Student: My target is a DUF177 domain-containing protein from the Cyanobacteriota/Melainabacteria group. Its site mixes exposed hydrophobic side chains with charges of both signs and open backbone. How does a helical minibinder cover the greasy parts while satisfying the polar ones?

The target sequence is: MKIDLTKLVQKIGEEADIEETLDQARISSQEDGLQVTAPVKINLHLINTGNSVLVRGTVETELELECSRCLKAYNLPVAVKIDEAYGQAVPEKTGKEVELKEEDFVFPIEKDNRIDLSETIRQNLLLAIPIKTLCQEDCKGIKQKGE

The starting binder is: SRKRQMEMQLRILRRQIKRLMSIIFQALVMIKDEDLIKKARKLYKELEDLYEAVENADPDVDIDELERRFEELAERVMDFRENVFDKVIEKARQ

The predicted pose of the binder on its target:
């Protein structure tokens, strides 16, 4: 999902609001293990801070997860807050001793003053995935012979 | 199996820790305050230590303890990020 920031980038302090519903197929990612199973509702506020554009708001959707005890697929409704920065890539002043991957990076504003919100949404939804995925709190799991 | 369950939990942990590292790096781009930079670097170091513990986990690892450490650290990282964003936005509206 690409957003045109041409007006927003003209003046520091310029603000905009985005309220959209995205098809789950546009956000799902097999590579990241992210299976989105409902429309992705976004409500975002953007502000030009001079050096970057900040994106703040909420994302609501549903994820298909695998239960870590019984291994069955289940759906989890999620509602997450987003705080993301879009801007120029950061010089390596602070991270020379830190080897960060490109996915750890501030998201770029494209030369035509557009941003792609898809990866921002994916990254924040991935953070919503529990370490222990349970289809229900008291899931007893699968009984295996000899276990 | 229990081995598969632990491997899935460790994989999710590694991924989530790396995303928190990215959040700290993003905050470092936006701040000039030396006290905030120092706090960000401390949080990043704690994330590195936790990442190493997860990477080097053996089959005997107390996964519940790693998860507890992650949740505590994640809350501090997210609070820090919110504070940084609040400050940058306030300045931009001036």
């Amino acid at each position: 999902m690409k957003i045109d920031l041409t007006k927003l980038v003209q003046k520091i302090g310029e603000e905009a609001d985005i309220e959209e519903t995205l098809d789950q197929a546009r956000i799902s990612s097999q590579e990241d293990g992210l299976q989105v199973t409902a429309p992705v509702k976004i409500n975002l506020h953007l502000i030009n801070t001079g050096n970057s554009v900040l994106v703040r708001g909420t994302v609501e959707t549903e994820l298909e997860l695998e239960c870590s005890r019984c291994l069955k697929a289940y759906n989890l409704p999620v509602a997450v807050k987003i705080d993301e920065a879009y801007g120029q890539a950061v010089p390596e002043k602070t991270g020379k001793e830190v080897e960060l991957k490109e996915e750890d990076f501030v998201f770029p504003i494209e030369k035509d003053n557009r941003i792609d919100l898809s990866e921002t949404i994916r990254q924040n939804l991935l953070l919503a995935i529990p370490i222990k995925t349970l289809c229900q709190e008291d899931c007893k799991g699968i009984k295996q012979k000899g276990e | 199996s229990r081995k598969r369950q632990m491997e899935m939990q460790l994989r999710i942990l590694r991924r989530q820790i790396k995303r928190l590292m990215s959040i700290i790096f993003q905050a470092l781009v936006m701040i000039k305050d030396e006290d905030l930079i120092k706090k960000a670097r401390k949080l990043y170091k704690e994330l590195e230590d936790l990442y190493e513990a997860v990477e080097n986990a053996d089959p005997d690892v107390d996964i519940d303890e790693l998860e507890r450490r992650f949740e505590e650290l994640a809350e501090r990282v997210m609070d820090f990020r919110e504070n940084v964003f609040d400050k940058v936005i306030e300045k931009a509206r001036q």

Tutor: Its first and third helices share the job. Every structure and every effect on binding here is computed, with no experimental measurement behind it. Each binder mutant is compared with the reference, the best design so far.

Student: What happens with leucine 13 to serine, serine 22 to proline and phenylalanine 85 to leucine?

Tutor: This mutant is predicted to be very harmful. In helix 1, Ser13 nearly loses the target's Ile131, while Pro22 gives up a hydrogen bond to the target's Asp104 backbone and may distort the helix. In helix 3, Leu85 keeps the target's Leu54 and Asp83 but loses Glu84. Any of these could contribute.

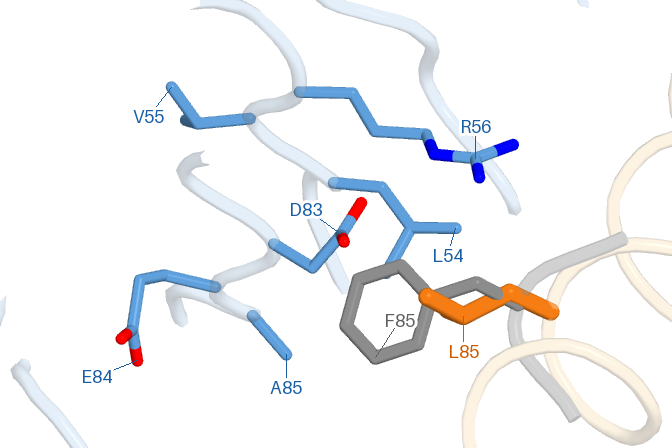
Phenylalanine 85 to leucine near target Leu54, Asp83 and Glu84, with the old side chain gray, the new one orange and target residues blue. Here and below, any dashes link polar atoms that lie close in one sampled model; the text goes by what most predictions agree on, which may be fewer bonds.

Student: And glutamate 48 to tyrosine with phenylalanine 85 to leucine?

Tutor: The pair is predicted to destabilize the complex. Tyr48 gives helix 2 a new contact with the target's Val98, but Leu85 again leaves the target's Glu84, though it now touches Arg56. Leucine may cover this strand surface less well than a flat ring.

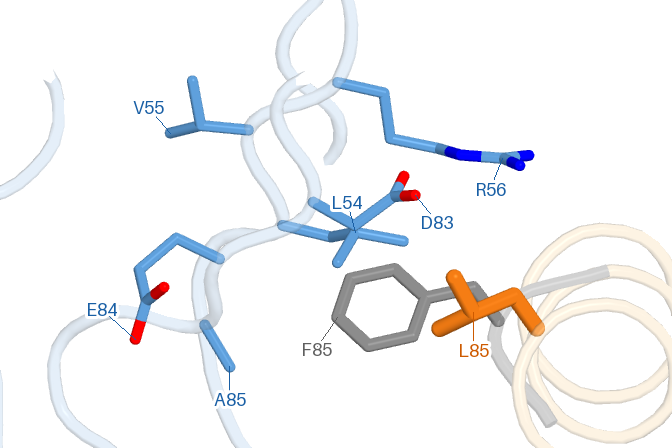
Phenylalanine 85 to leucine beside target Leu54, Arg56, Asp83 and Glu84.

Student: How about serine 22 to arginine and methionine 30 to phenylalanine?

Tutor: Together they are predicted to be helpful, and both enter the reference. Met30, in helix 1, only grazes the target's Leu54 and Ala85, whereas Phe30 rests against both, plus Ser52 and Val106. Arg22 trades the backbone hydrogen bond for a faint touch on the target's Phe105. Filling a largely hydrophobic patch is the likelier benefit, though neither mutation appears alone.

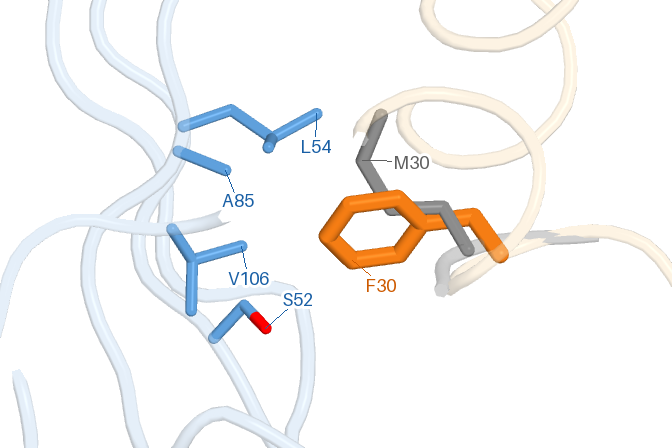
Methionine 30 to phenylalanine among target Ser52, Leu54, Ala85 and Val106.

Student: What about glutamine 16 to asparagine with aspartate 86 to asparagine?

Tutor: They are predicted to be harmless, leaving the reference as it is. The shorter Asn16 loses hydrogen bonds to the backbone of the target's Leu126, Leu127 and Ile129, but still touches Leu127. Asn86 turns a salt bridge with the target's Arg56 into a hydrogen bond. A new bridge from binder Arg19 to target Glu84 may compensate.

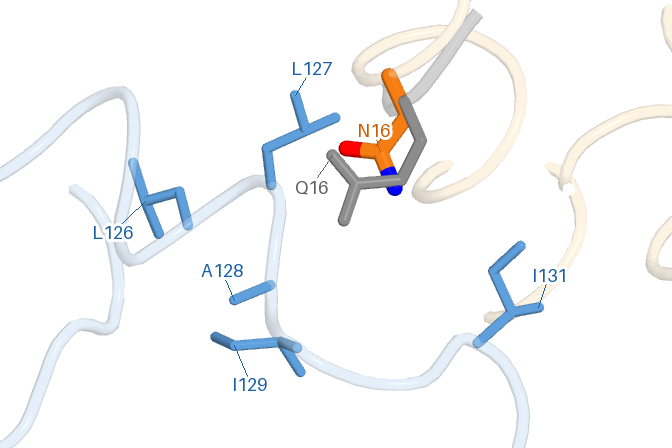
Glutamine 16 to asparagine beside target Leu126, Leu127, Ile129 and Ile131.

Student: Suppose we change arginine 2 to alanine and glutamate 82 to glutamine.

Tutor: No real change in binding is predicted. Neither residue at position 2 holds on to the target. Gln82 loses a backbone hydrogen bond with the target's Arg56 and only skims it and Asp83, apparently at little cost.

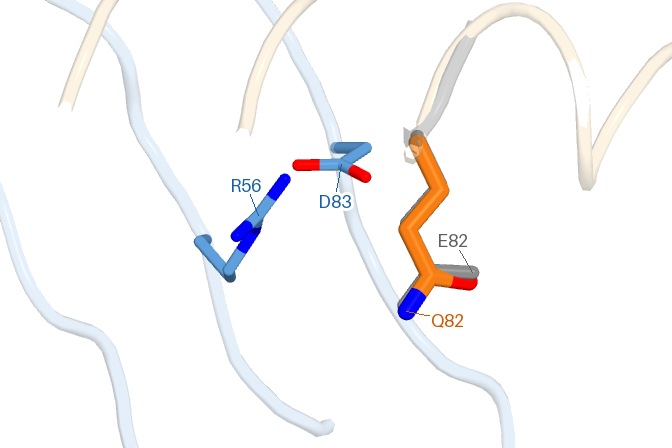
Glutamate 82 to glutamine near target Arg56 and Asp83.

Student: What do glutamine 5 to glutamate and glutamine 9 to tyrosine do?

Tutor: They are predicted to stabilize the complex, so the reference takes both. Early in helix 1, Glu5 keeps glutamine's contacts with the target's Ser68 and Arg69 and adds a salt bridge to that arginine. Tyr9 extends from the target's Ile131 to Ser68 and Lys132. Matching the charge and broadening the coverage could both matter.

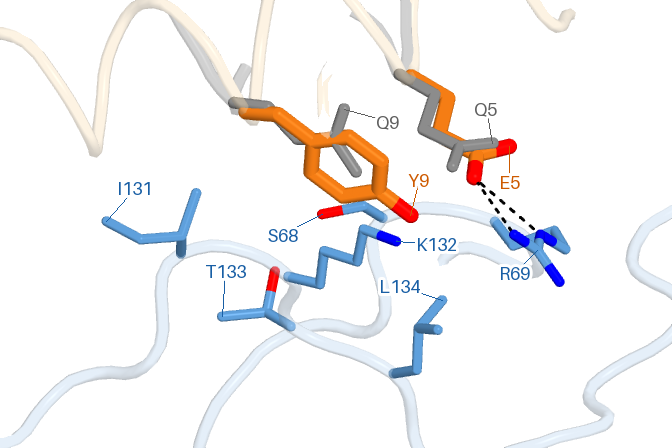
Glutamine 9 to tyrosine and glutamine 5 to glutamate, with target Ser68, Arg69, Ile131 and Lys132.

Student: How do glutamine 26 to threonine, phenylalanine 70 to histidine and valine 88 to alanine fare?

Tutor: The set is predicted to be harmless but no improvement. Position 26 swaps a hydrogen bond with the target's Glu84 for one with the Phe105 backbone. His70 still offers a ring to the target's Ile131, while the small Ala88 retreats from the target's Thr49 and Leu54.

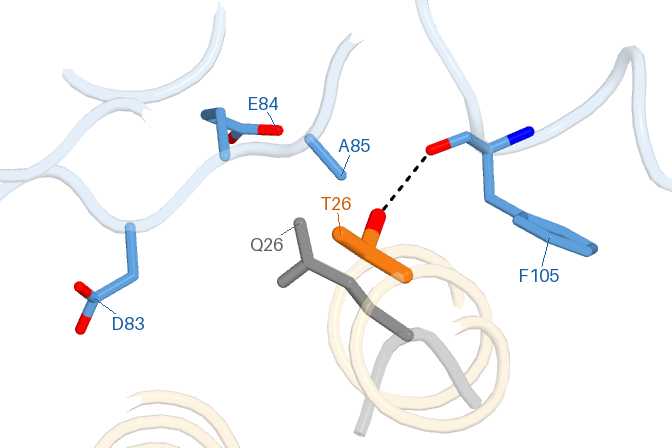
Glutamine 26 to threonine near target Glu84 and Phe105.

Student: And phenylalanine 25 to leucine with arginine 93 to serine?

Tutor: The predicted effect is neutral. Leu25 preserves the hydrophobic contact with the target's Phe105. Ser93 abandons the target's Ile47 and the salt bridge to Glu15, suggesting that this end of helix 3 contributes little.

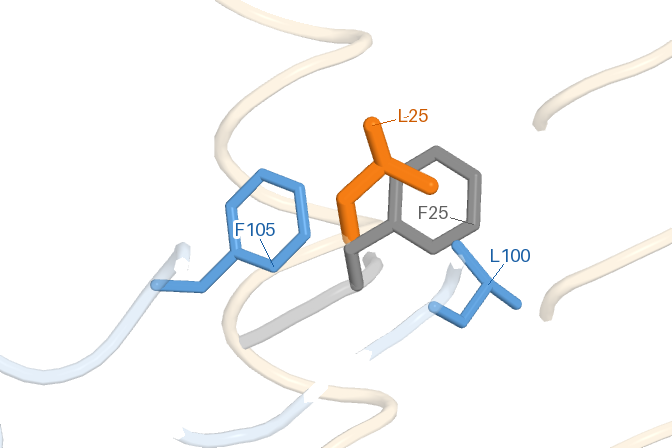
Phenylalanine 25 to leucine beside target Leu100 and Phe105.

Student: What follows from tyrosine 9 to aspartate and alanine 92 to arginine?

Tutor: Predicted stability stays about level, so Tyr9 remains. Asp9 loses the target's Ser68 and Ile131, keeping only Lys132. Arg92 retains the target's Thr49 and also reaches Ile12. Either the loss and gain cancel, or the tyrosine matters less than its contacts suggest.

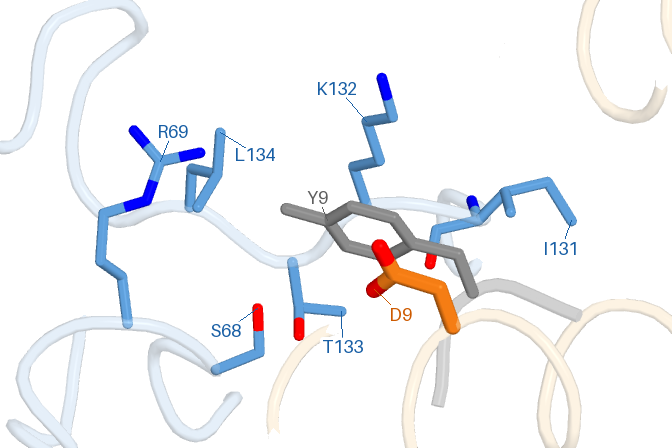
Tyrosine 9 to aspartate near target Ser68, Ile131 and Lys132.

Student: Consider phenylalanine 85 to glutamine and aspartate 86 to glutamate.

Tutor: That combination is predicted to be harmful. Glu86 maintains the salt bridge to the target's Arg56, so suspicion falls on Gln85. It loses the target's Glu84, as leucine does, and puts a polar amide against the greasy Leu54.

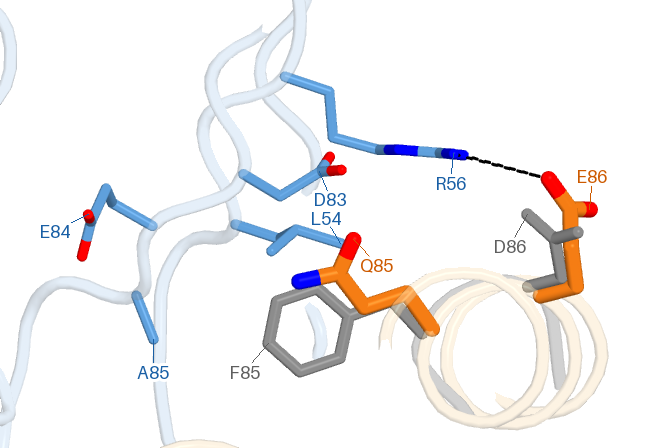
Phenylalanine 85 to glutamine and aspartate 86 to glutamate, with target Leu54, Arg56, Asp83 and Glu84.

Student: What about arginine 4 to lysine, leucine 20 to aspartate and phenylalanine 25 to valine?

Tutor: These are predicted to destabilize the complex severely. Lys4 and Asp20 lose light contacts with the target's Leu71 and Leu127, respectively. Val25 shifts from the target's Phe105 to Leu100 and Asp104, whereas leucine there keeps Phe105. A charge at a hydrophobic position may also be costly, and aspartate and valine both suit helices poorly, but the causes cannot be separated.

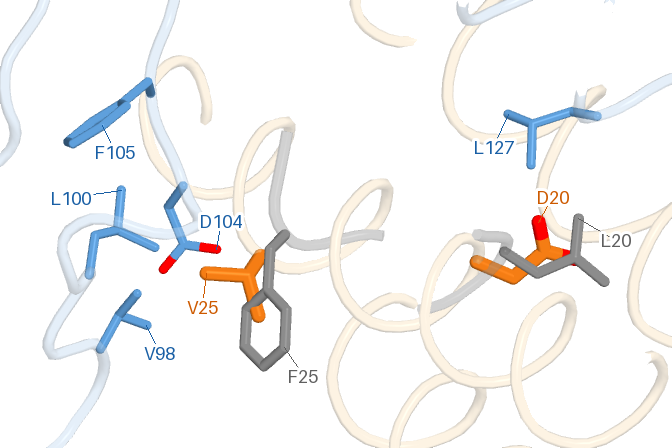
Phenylalanine 25 to valine and leucine 20 to aspartate, with target Leu100, Asp104, Phe105 and Leu127.

Student: And glutamate 82 to serine with valine 88 to alanine?

Tutor: Both together are predicted to be harmless, without displacing the reference. Ser82 gives up a salt bridge to the target's Lys81 but retains the hydrogen bond to Arg56, which uses the binder's backbone. Ala88 again loosens contact with the target's Thr49 and Leu54.

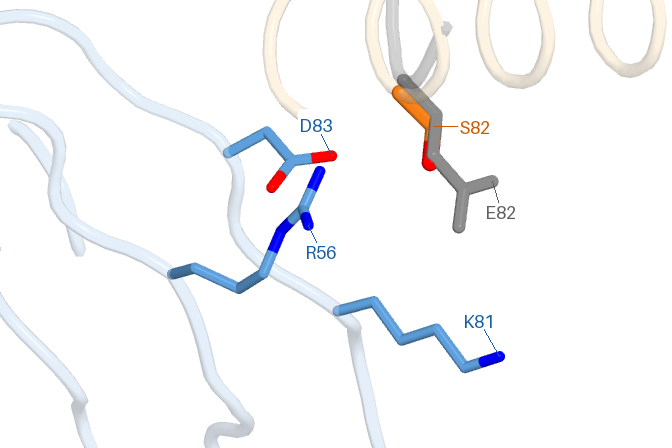
Glutamate 82 to serine near target Arg56, Lys81 and Asp83.

Student: How about glutamate 5 to valine, glutamate 82 to aspartate and arginine 93 to lysine?

Tutor: A large destabilization is predicted. Val5 keeps the target's Ser68 but loses Arg69, salt bridge included. Asp82 pairs with the target's Arg56 and Lys81, yet sits close to the like-charged Asp83. Lys93 preserves arginine's links to the target's Glu15 and Ile47, so the lost bridge and the repulsion are likelier causes.

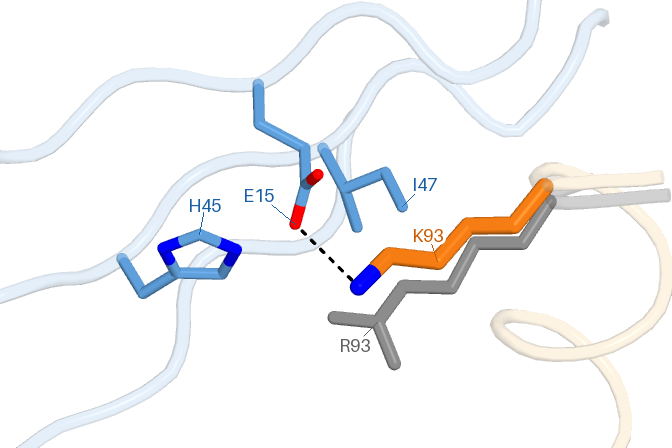
Arginine 93 to lysine beside target Glu15, His45 and Ile47.

Student: What comes of phenylalanine 25 to leucine and isoleucine 89 to phenylalanine?

Tutor: Predicted binding hardly moves. Leu25 again holds the target's Phe105. Phe89 adds the target's His45 and Arg56 to Ile47 and Leu54, but contacts elsewhere slip, including binder Met78 with target Leu127. A wider footprint here brings no net gain.

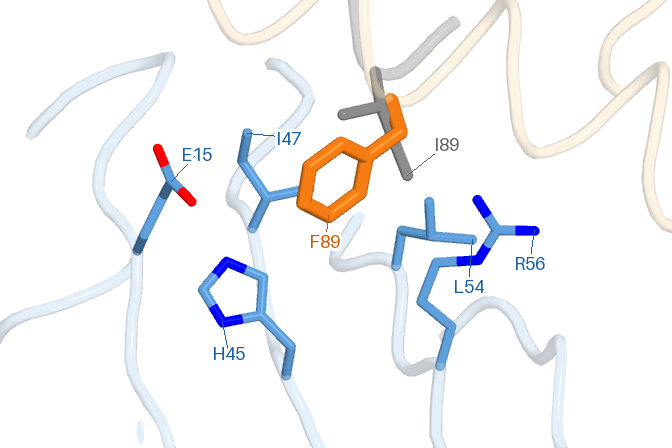
Isoleucine 89 to phenylalanine among target His45, Ile47, Leu54 and Arg56.

Student: And glutamine 26 to threonine, alanine 74 to lysine and glutamate 82 to serine?

Tutor: This mutant is predicted to be helpful and becomes the reference. Ala74, in helix 3, has no lasting target contact, whereas Lys74 lies along the target's Leu127 and hydrogen-bonds to its backbone. Thr26 leaves the target's Glu84 to touch Phe105 and bond to its backbone. Ser82 keeps its backbone link to the target's Arg56. Thr26 and Ser82 each appear in neutral mutants, which points to Lys74 without isolating it.

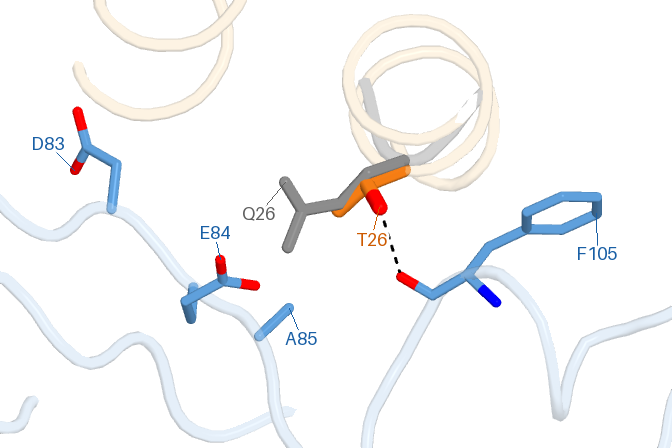
Glutamine 26 to threonine with target Asp83, Glu84, Ala85 and Phe105.

Student: What about tyrosine 9 to leucine and phenylalanine 85 to valine?

Tutor: The prediction is that they are harmful. Leu9 keeps the target's Ile131 and Lys132 but loses Ser68. Val85 touches the target's Leu54, Arg56 and Asp83 but misses Glu84. Since a neutral mutant also lacks Tyr9, losing Phe85 is the more plausible cause.

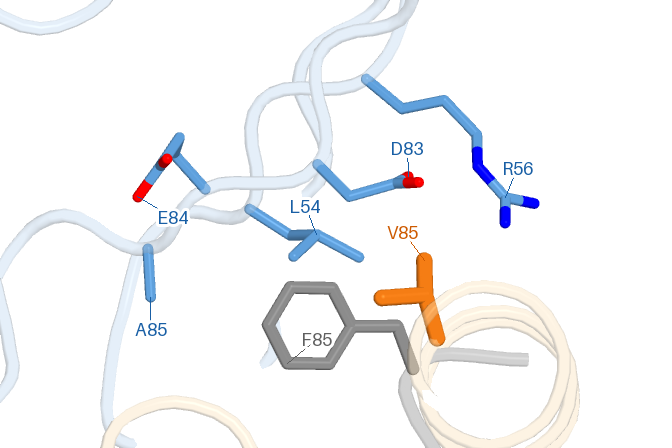
Phenylalanine 85 to valine near target Leu54, Arg56, Asp83 and Glu84.

Student: Suppose we change glutamate 71 to lysine and aspartate 86 to serine.

Tutor: They are predicted to be harmless, with nothing gained. Lys71 drops only a glancing contact with the target's Ile131. Ser86, like asparagine, replaces the salt bridge to the target's Arg56 with a hydrogen bond, which seems to suffice.

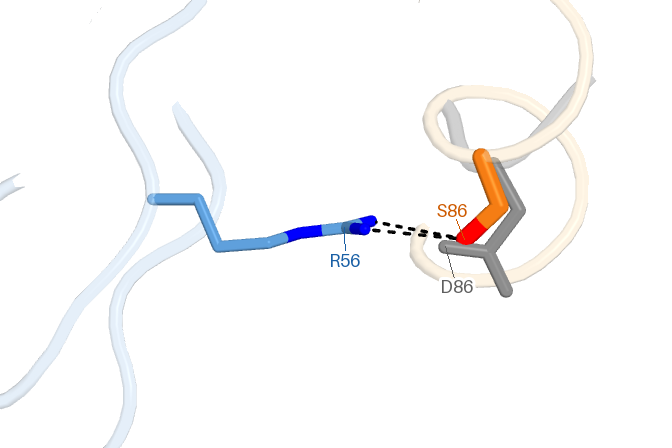
Aspartate 86 to serine beside target Arg56.

Student: And glutamine 16 to asparagine with arginine 81 to leucine?

Tutor: These are predicted to leave stability much the same. Asn16 again forfeits its backbone hydrogen bonds. Leu81 still touches the target's Asp83 but loses the bond to its backbone and the salt bridge to Glu84. Other binder residues may fill in, as Arg15 bonds to the target's Leu126 backbone and Arg19 pairs with Glu84.

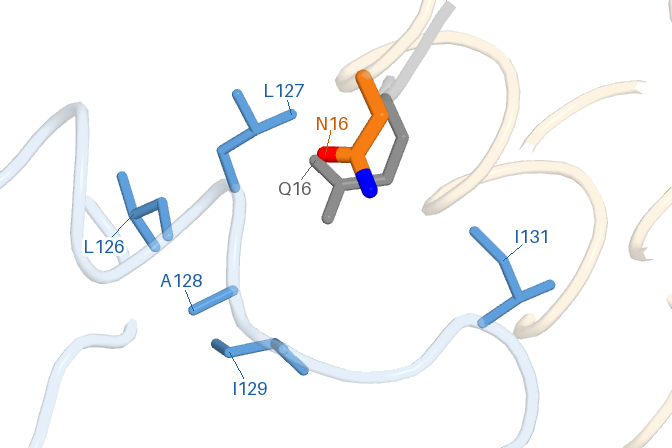
Glutamine 16 to asparagine near target Leu126, Leu127, Ile129 and Ile131.

Student: Which design is best overall?

Tutor: The current reference, which carries Glu5, Tyr9, Arg22, Thr26, Phe30, Lys74 and Ser82. It is predicted to bind far better than the start, and its modelled interface is a confident one.

Its sequence is: SRKREMEMYLRILRRQIKRLMRIIFTALVFIKDEDLIKKARKLYKELEDLYEAVENADPDVDIDELERRFEELKERVMDFRSNVFDKVIEKARQ

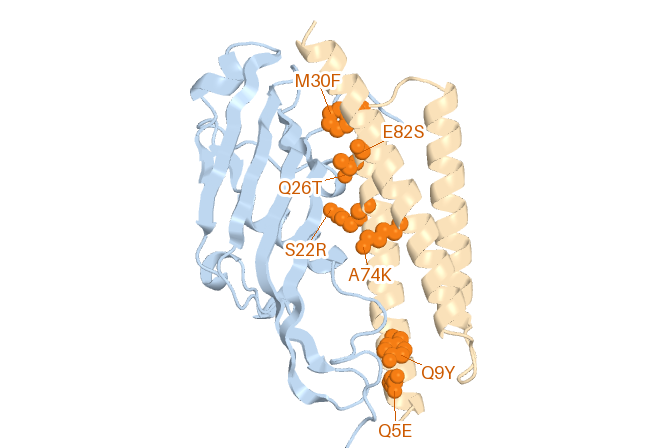
The final complex, with the target pale blue, the binder pale orange and side chains that differ from the start as orange spheres.

Student: So what does this target want from a binder?

Tutor: The predictions favor hydrophobic coverage, with phenylalanines at binder positions 30 and 85 around the target's Leu54, phenylalanine or leucine at 25 against Phe105, and leucines at 13 and 20 facing Ile131 and Leu127. They also favor glutamate at 5 opposite the target's Arg69, with lysine at 74 and threonine at 26 bonding to exposed target backbone. The salt bridges from binder positions 81, 82, 86 and 93 look more negotiable.

Because the mutations come in groups, each preference is an inference. The clearest warning is against shrinking Phe85, since every mutant that does so fares worse. The predictions also discourage small polar residues at 13 and 20, proline at 22, valine at 5 or 25, and an aspartate at 82 crowding the target's Asp83.